The target is an Lrp/AsnC family transcriptional regulator from Rhodobacterales.

Target sequence: MLDDLDRRILRHLQSDPDQPVARVAKAAGVPVATCYKRLDRMQAMGALRGTRAVIDWRALGYAVQVSLRISLDKTDPRAFDEFIVAARAVPEVTEIQTFLGRVDVRLEVIARTMPHYQEIYRDRILSLPHIADIEALMHVAAIKDSESLPL

Starting minibinder: GSTITIEFNSEDLSVELTEEQLNEVVLFSGLIEEYLSEEQFEEQQEALKKSTETGRSVTIRVDRDDGYTVILRMFREGDDVYASVRLRKN

The predicted pose of the binder on its target:
Amino acid sequence: MLDDLDRRILRHLQSDPDQPVARVAKAAGVPVATCYKRLDRMQAMGALRGTRAVIDWRALGYAVQVSLRISLDKTDPRAFDEFIVAARAVPEVTEIQTFLGRVDVRLEVIARTMPHYQEIYRDRILSLPHIADIEALMHVAAIKDSESLPL
Amino acid sequence: GSTITIEFNSEDLSVELTEEQLNEVVLFSGLIEEYLSEEQFEEQQEALKKSTETGRSVTIRVDRDDGYTVILRMFREGDDVYASVRLRKN
């Protein structure tokens, strides 16, 4: 299981995954060899699954992001699993989150244009199984200019 | 038939929308165009325009005979203005 040292190592690694292991070790207060051994162990046991690049989709030509809040018809006990499997197959769905409450699932959907979003919505989202209620939410404008920092 | 209800709420949007922002909301509202009569869609478009002109949030609800309720809102949450479209099967 992960102990306090493992958690310290992960905390520092998470803040800058590209940093050298020696810097992680120094920040965590352990010898470099210890840090390598702990990281190797965490990877071998599946606790540390890897790192990934975070890419701004706007640089790839996407201009639209819509948040979908979905409630499922759960009379079939497989509804949740079937919905999630189908939603993962939609390329434009970039996040899937699940909840306990009135909303069961939140999806984040990106599209190049609003007409492109409409195609995705009608052709791929509405065809997902077991939807009982769906709400699409789009950001329109910021009220507050946050150029001023609270000092 | 179906019925449309338009409510302008006491909430203040506190922002002037650009023509481009309003156009994006209008396009977004097209997601539910197929659930509205032509007259209802025109009423929805007028309500959205009035919301931006008066600075008040708006809720547009259409109760359909086929068991669906369609809800379009323009509203403020925190420091931001949002539009939402909800399709609910009763």

All structures and outcomes here come from computer prediction, and real binding may differ.

The first step, S84Y+R86Y, changes the binder's fourth strand, where Ser84 hydrogen-bonds to target Glu135 and touches Leu137, and Arg86 forms a salt bridge with target Asp133. Predicted binding worsens sharply. The tyrosines keep the same neighbours but make neither polar bond, and binder Arg88 takes up the salt bridge. Two bulky rings probably suit this acidic stretch poorly.

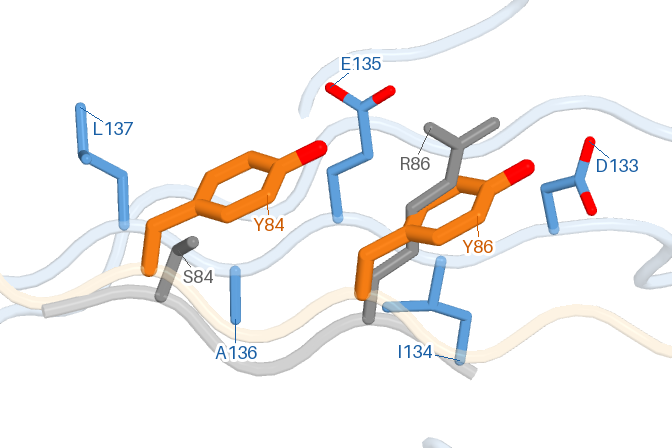
S84Y and R86Y beside target Asp133, Glu135 and Leu137, with old side chains gray, new ones orange and target residues blue. These views use one predicted model apiece and draw its polar contacts as dashes; the description keeps to bonds found in a majority of the models.

L27Q+L31Q replaces binder Leu27, which rests on target Met114 from the first helix, and Leu31, a loop residue against target Tyr117, Gln118 and Tyr121. Carrying both swaps, the binder is predicted to bind like the current lead, still the starting design, which stays. The glutamines keep those contacts, and Gln31 adds a hydrogen bond to Tyr117, though binder Gly30 loses its bond to target Arg122. This patch seems to tolerate neutral polar side chains.

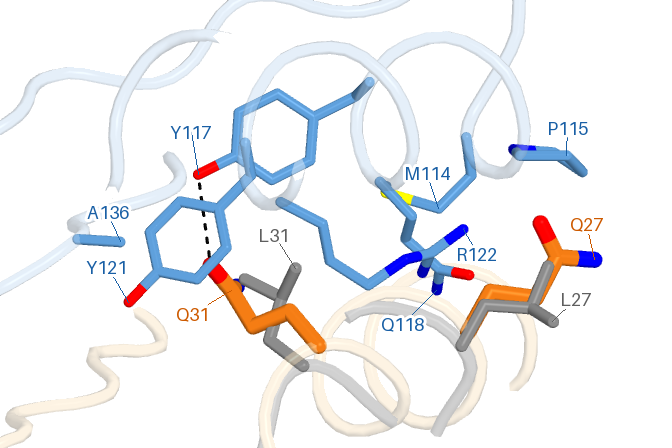
L27Q and L31Q near target Met114, Tyr117, Gln118 and Tyr121.

D80Q+S84Y alters binder Asp80, which hydrogen-bonds to target His139, along with Ser84 beside target Glu135. Relative to the current lead, the pair is expected to bind far worse. Gln80 leaves His139 for the backbone of target Ala141, while Tyr84 manages a hydrogen bond to Glu135. Losing the histidine contact may matter, as may the bulk at 84.

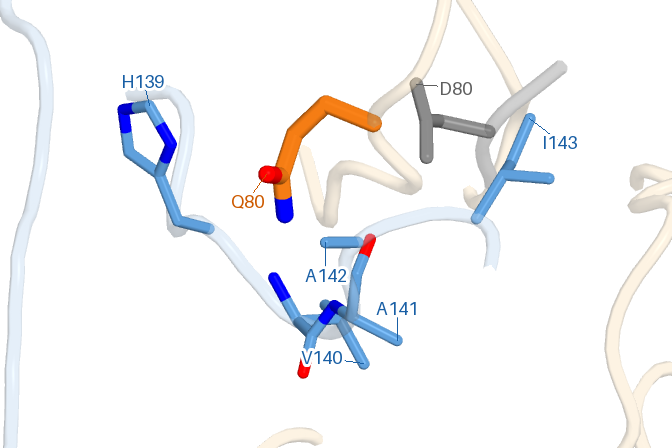
D80Q near target His139 and Ala141.

R76W+S84W puts tryptophan in place of binder Arg76, which lies against target Ile143, and Ser84, over target Glu135 and Leu137. If you make these swaps, computed binding goes down steeply. No reliable bound arrangement emerges, so there are no contacts to inspect. Every ring tried at 84 has now accompanied a large loss, suggesting limited room, although each came with a second swap.

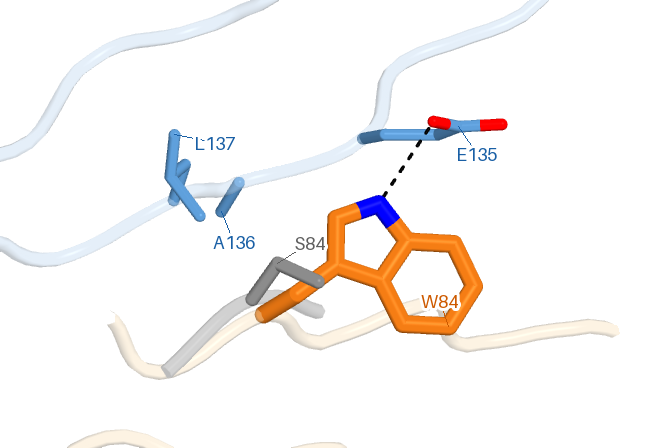
S84W beside target Glu135, Ala136 and Leu137.

V15F+F28Y changes binder Val15, a loop residue touching target Ala141, and Phe28, which reaches from the first helix to target Val66, Met114, Ala136, Leu137 and Met138. Modelled binding worsens. Phe15 finds no lasting partner, and Tyr28 hydrogen-bonds to the backbone of Ala136 and Leu137 but gives up Val66. A hydroxyl may be a poor trade for snug nonpolar packing here.

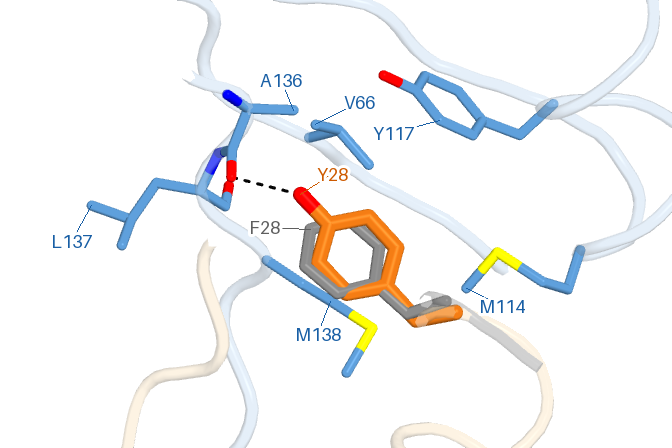
F28Y among target Val66, Met114, Ala136, Leu137 and Met138.

L13Y+F28Y pairs the same swap in that hydrophobic pocket with one at binder Leu13, which only grazes target Ile143. With these, the binder is predicted to bind worse than the current lead. Tyr13 remains peripheral. Tyr28 again bonds to the Ala136 backbone and loses Val66, and binder Leu27 lets go of target Met114 and Gln118. Two losses with different partners point toward Tyr28, perhaps because it displaces the helix.

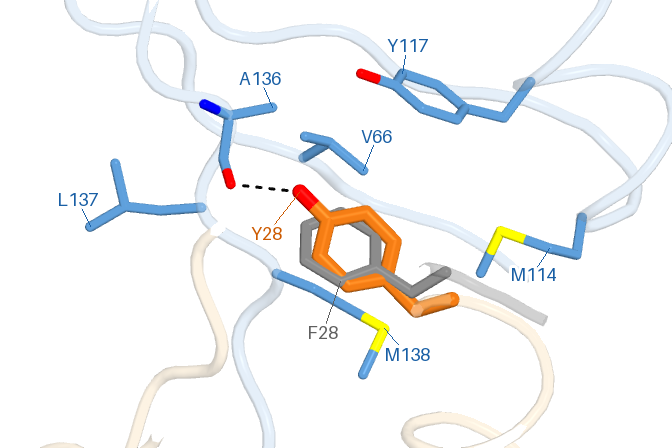
F28Y near target Val66, Met114, Ala136 and Met138.

S14A+L87I involves binder Ser14, just brushing target Ile143, and Leu87, whose backbone pairs with that of target Ile134. Against the current lead, the prediction is weaker binding. Ala14 has no stable contact, and Ile87 loses the backbone hydrogen bond. Isoleucine branches close to the main chain, which may hinder pairing at this end of the strand.

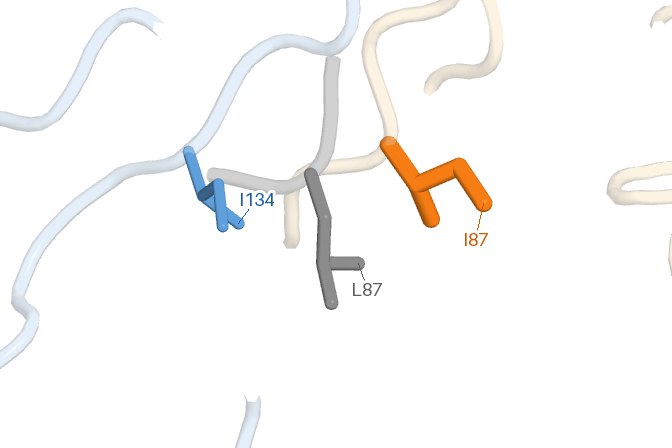
L87I beside target Ile134.

F28E+L31K brings charges to binder Phe28, in the pocket by target Val66 and Met114, and Leu31, against target Tyr117 and Tyr121. Make these swaps, and expected binding falls a long way. The complex cannot be placed with confidence. Burying a carboxylate among hydrophobic residues is costly, so Glu28 is a likely cause, but Lys31 may contribute.

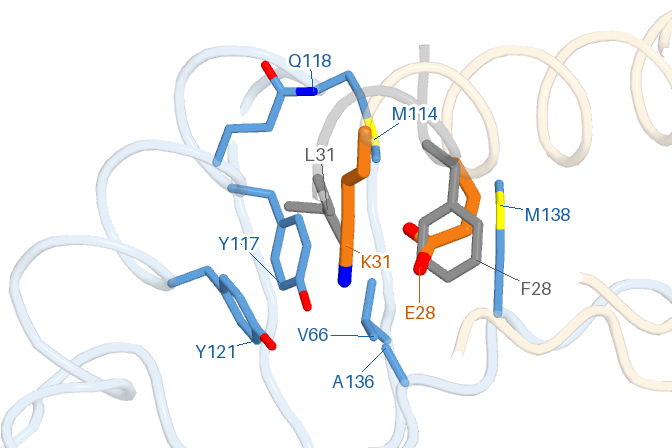
F28E and L31K near target Val66, Met114, Tyr117 and Tyr121.

T52A+Y82W changes binder Thr52, in the second helix with no regular target contact, and Tyr82, on the fourth strand against target Leu137 and His139. Predicted binding improves, and this design becomes the current lead. Ala52 stays clear of the target. Trp82 keeps His139 and trades Leu137 for Met138, while binder Phe75 also leaves Leu137. The broader ring plausibly covers the target strand better, though an indirect benefit from Ala52 cannot be excluded.

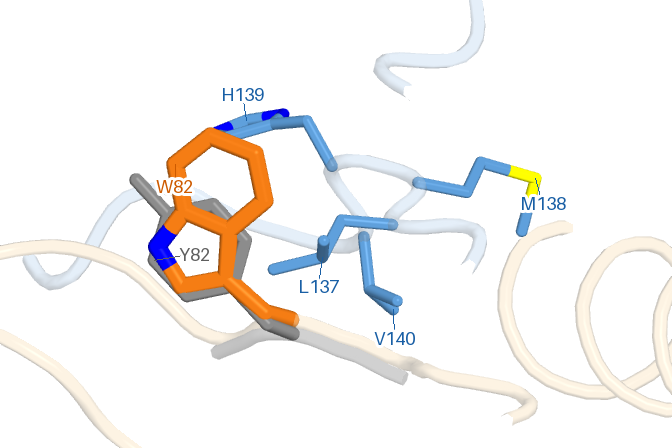
Y82W beside target Leu137, Met138 and His139.

E24Y+E33A removes two binder acids: Glu24, in the first helix and in faint contact with target Met138, and Glu33, a loop residue off the interface. Carrying them, the binder is modelled as binding worse than the current lead. Tyr24 settles against target Met114 and Met138, and Ala33 remains uninvolved. The added packing looks favorable, so the contacts leave this loss unexplained.

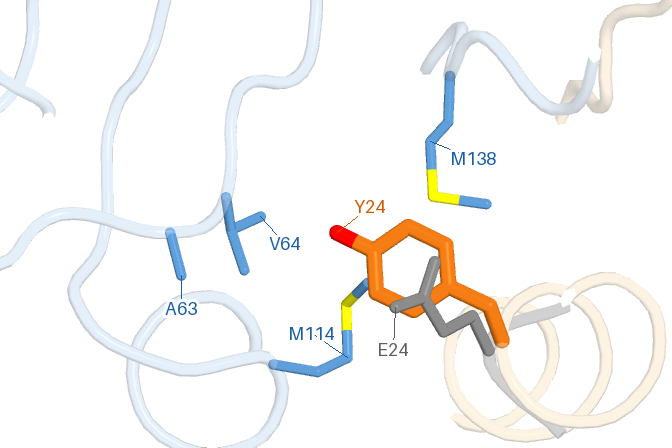
E24Y near target Met114 and Met138.

D80L+V81E replaces binder Asp80, the partner of target His139, and Val81, which meets target Val140 and Ala141 through both packing and backbone hydrogen bonds. Relative to the current lead, this probably binds far worse, going by the prediction. Leu80 touches His139 but cannot hydrogen-bond to it, and Glu81 retains only the backbone bond to Val140. A charge on this nonpolar surface likely loosens the strand pairing, and both replacements for Asp80 have cost the histidine bond.

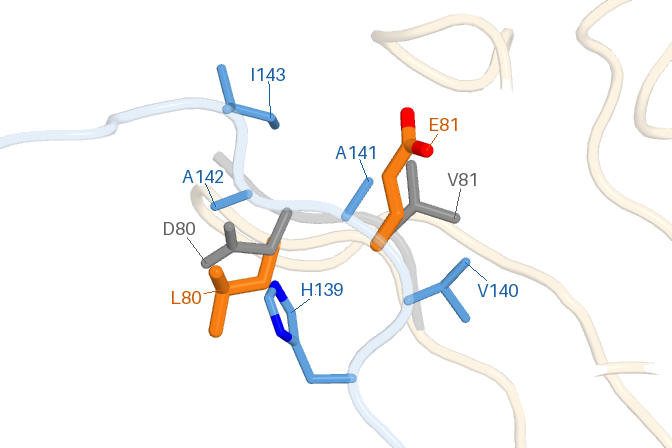
D80L and V81E beside target His139, Val140 and Ala141.

S84L+V85K changes binder Ser84, next to target Glu135 and Leu137, and Val85, backbone-paired with target Ala136. If you make them, predicted binding drops heavily. No dependable pose is found. Leucine fits the pattern of larger residues faring badly at 84, while Lys85 may bury a charge and replaces a good strand former in the middle of the pairing.

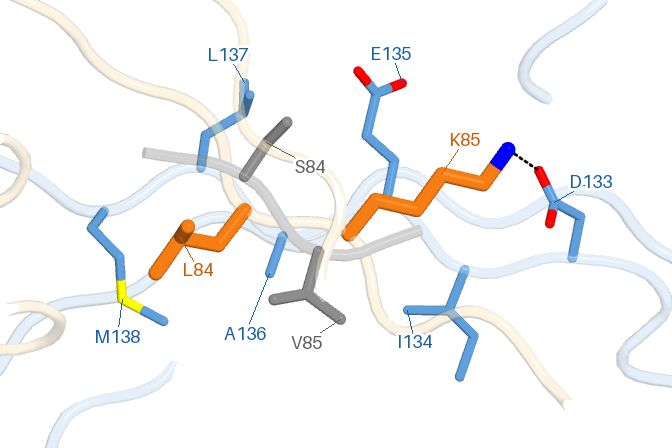
S84L and V85K along target Glu135, Ala136 and Leu137.

D79Y+L87V acts at both ends of that pairing, where the binder's Asp79 shares a backbone bond with target Ile143 and its Leu87 bonds to and rests on target Ile134. Computed binding worsens. Tyr79 keeps its bond and adds packing on Ile143 and Lys144, but Val87 loses its bond and makes only glancing contact. This echoes Ile87, suggesting that branching near the backbone is unwelcome here.

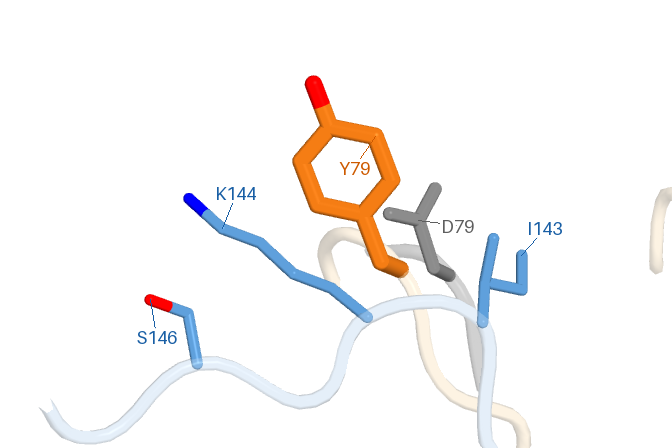
D79Y near target Ile143 and Lys144.

V25Y+F28D changes the binder's first helix at Val25, which sits on target Val140, and Phe28, in the pocket of target Val66, Met114, Ala136 and Met138. With these swaps, the binder is expected to bind far worse than the current lead. Tyr25 only skims the target, Asp28 abandons the pocket, and binder Leu31 loses target Tyr117 and Gln118. As with Glu28, an acid seems unable to anchor the helix, though the bulkier Tyr25 may also push it away.

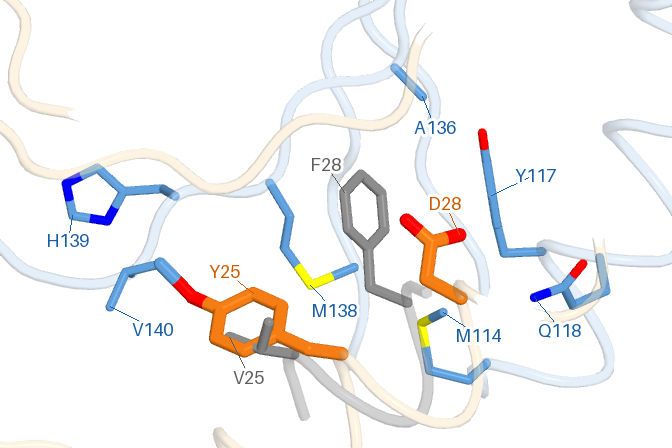
V25Y and F28D near target Met114, Gln118, Met138 and Val140.

E19D+I32G alters binder Glu19, in the first helix, and Ile32, in the following loop, neither of which holds a contact with the target. Relative to the current lead, the pair is predicted to bind better, and it is carried forward. The new residues stay off the target too, but binder Phe28 gains target Tyr117, Leu137 and a backbone hydrogen bond to Gln118, while Leu31 withdraws. Glycine may free the loop so that Phe28 seats more fully, although the two swaps are not tested apart.

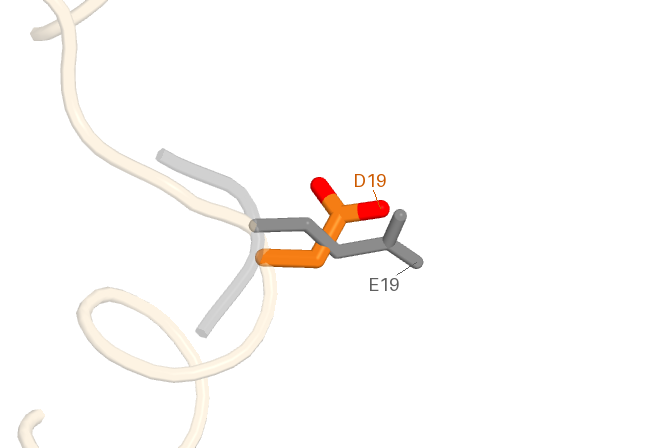
E19D, with no target residue near enough to draw.

The best design overall carries E19D+I32G+T52A+Y82W. It is predicted to bind far better than the start, with a confidently modelled interface.

Final sequence: GSTITIEFNSEDLSVELTDEQLNEVVLFSGLGEEYLSEEQFEEQQEALKKSAETGRSVTIRVDRDDGYTVILRMFREGDDVWASVRLRKN

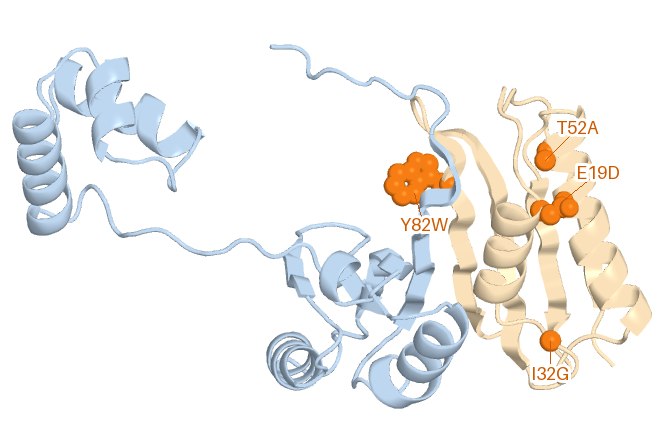
The final complex, with the target pale blue, the binder pale orange and the changed side chains as orange spheres.

The predictions favor a binder whose residues 79 to 87 pair, backbone to backbone, with the target from Ile143 to Ile134. Along that stretch they favor binder Asp80 bonded to target His139, nonpolar Val81 on target Val140, and a broad aromatic such as Trp82 over target Leu137 to His139. Further on they favor a small residue at binder position 84, valine at 85, Arg86 against target Asp133, and leucine at 87 rather than isoleucine or valine.

The other anchor is binder Phe28 in the pocket of target Val66, Met114 and Met138, supported by compact Val25 on target Val140. Binder positions 27 and 31 appear to accept glutamine, and swaps off the interface deserve a look. The predictions argue against a hydroxyl or acid at binder position 28, bulk at 84, and charges at 81 or 85. Since every step pairs two swaps, these preferences are inferences, firmest at 28, 84 and 87, where the pattern repeats.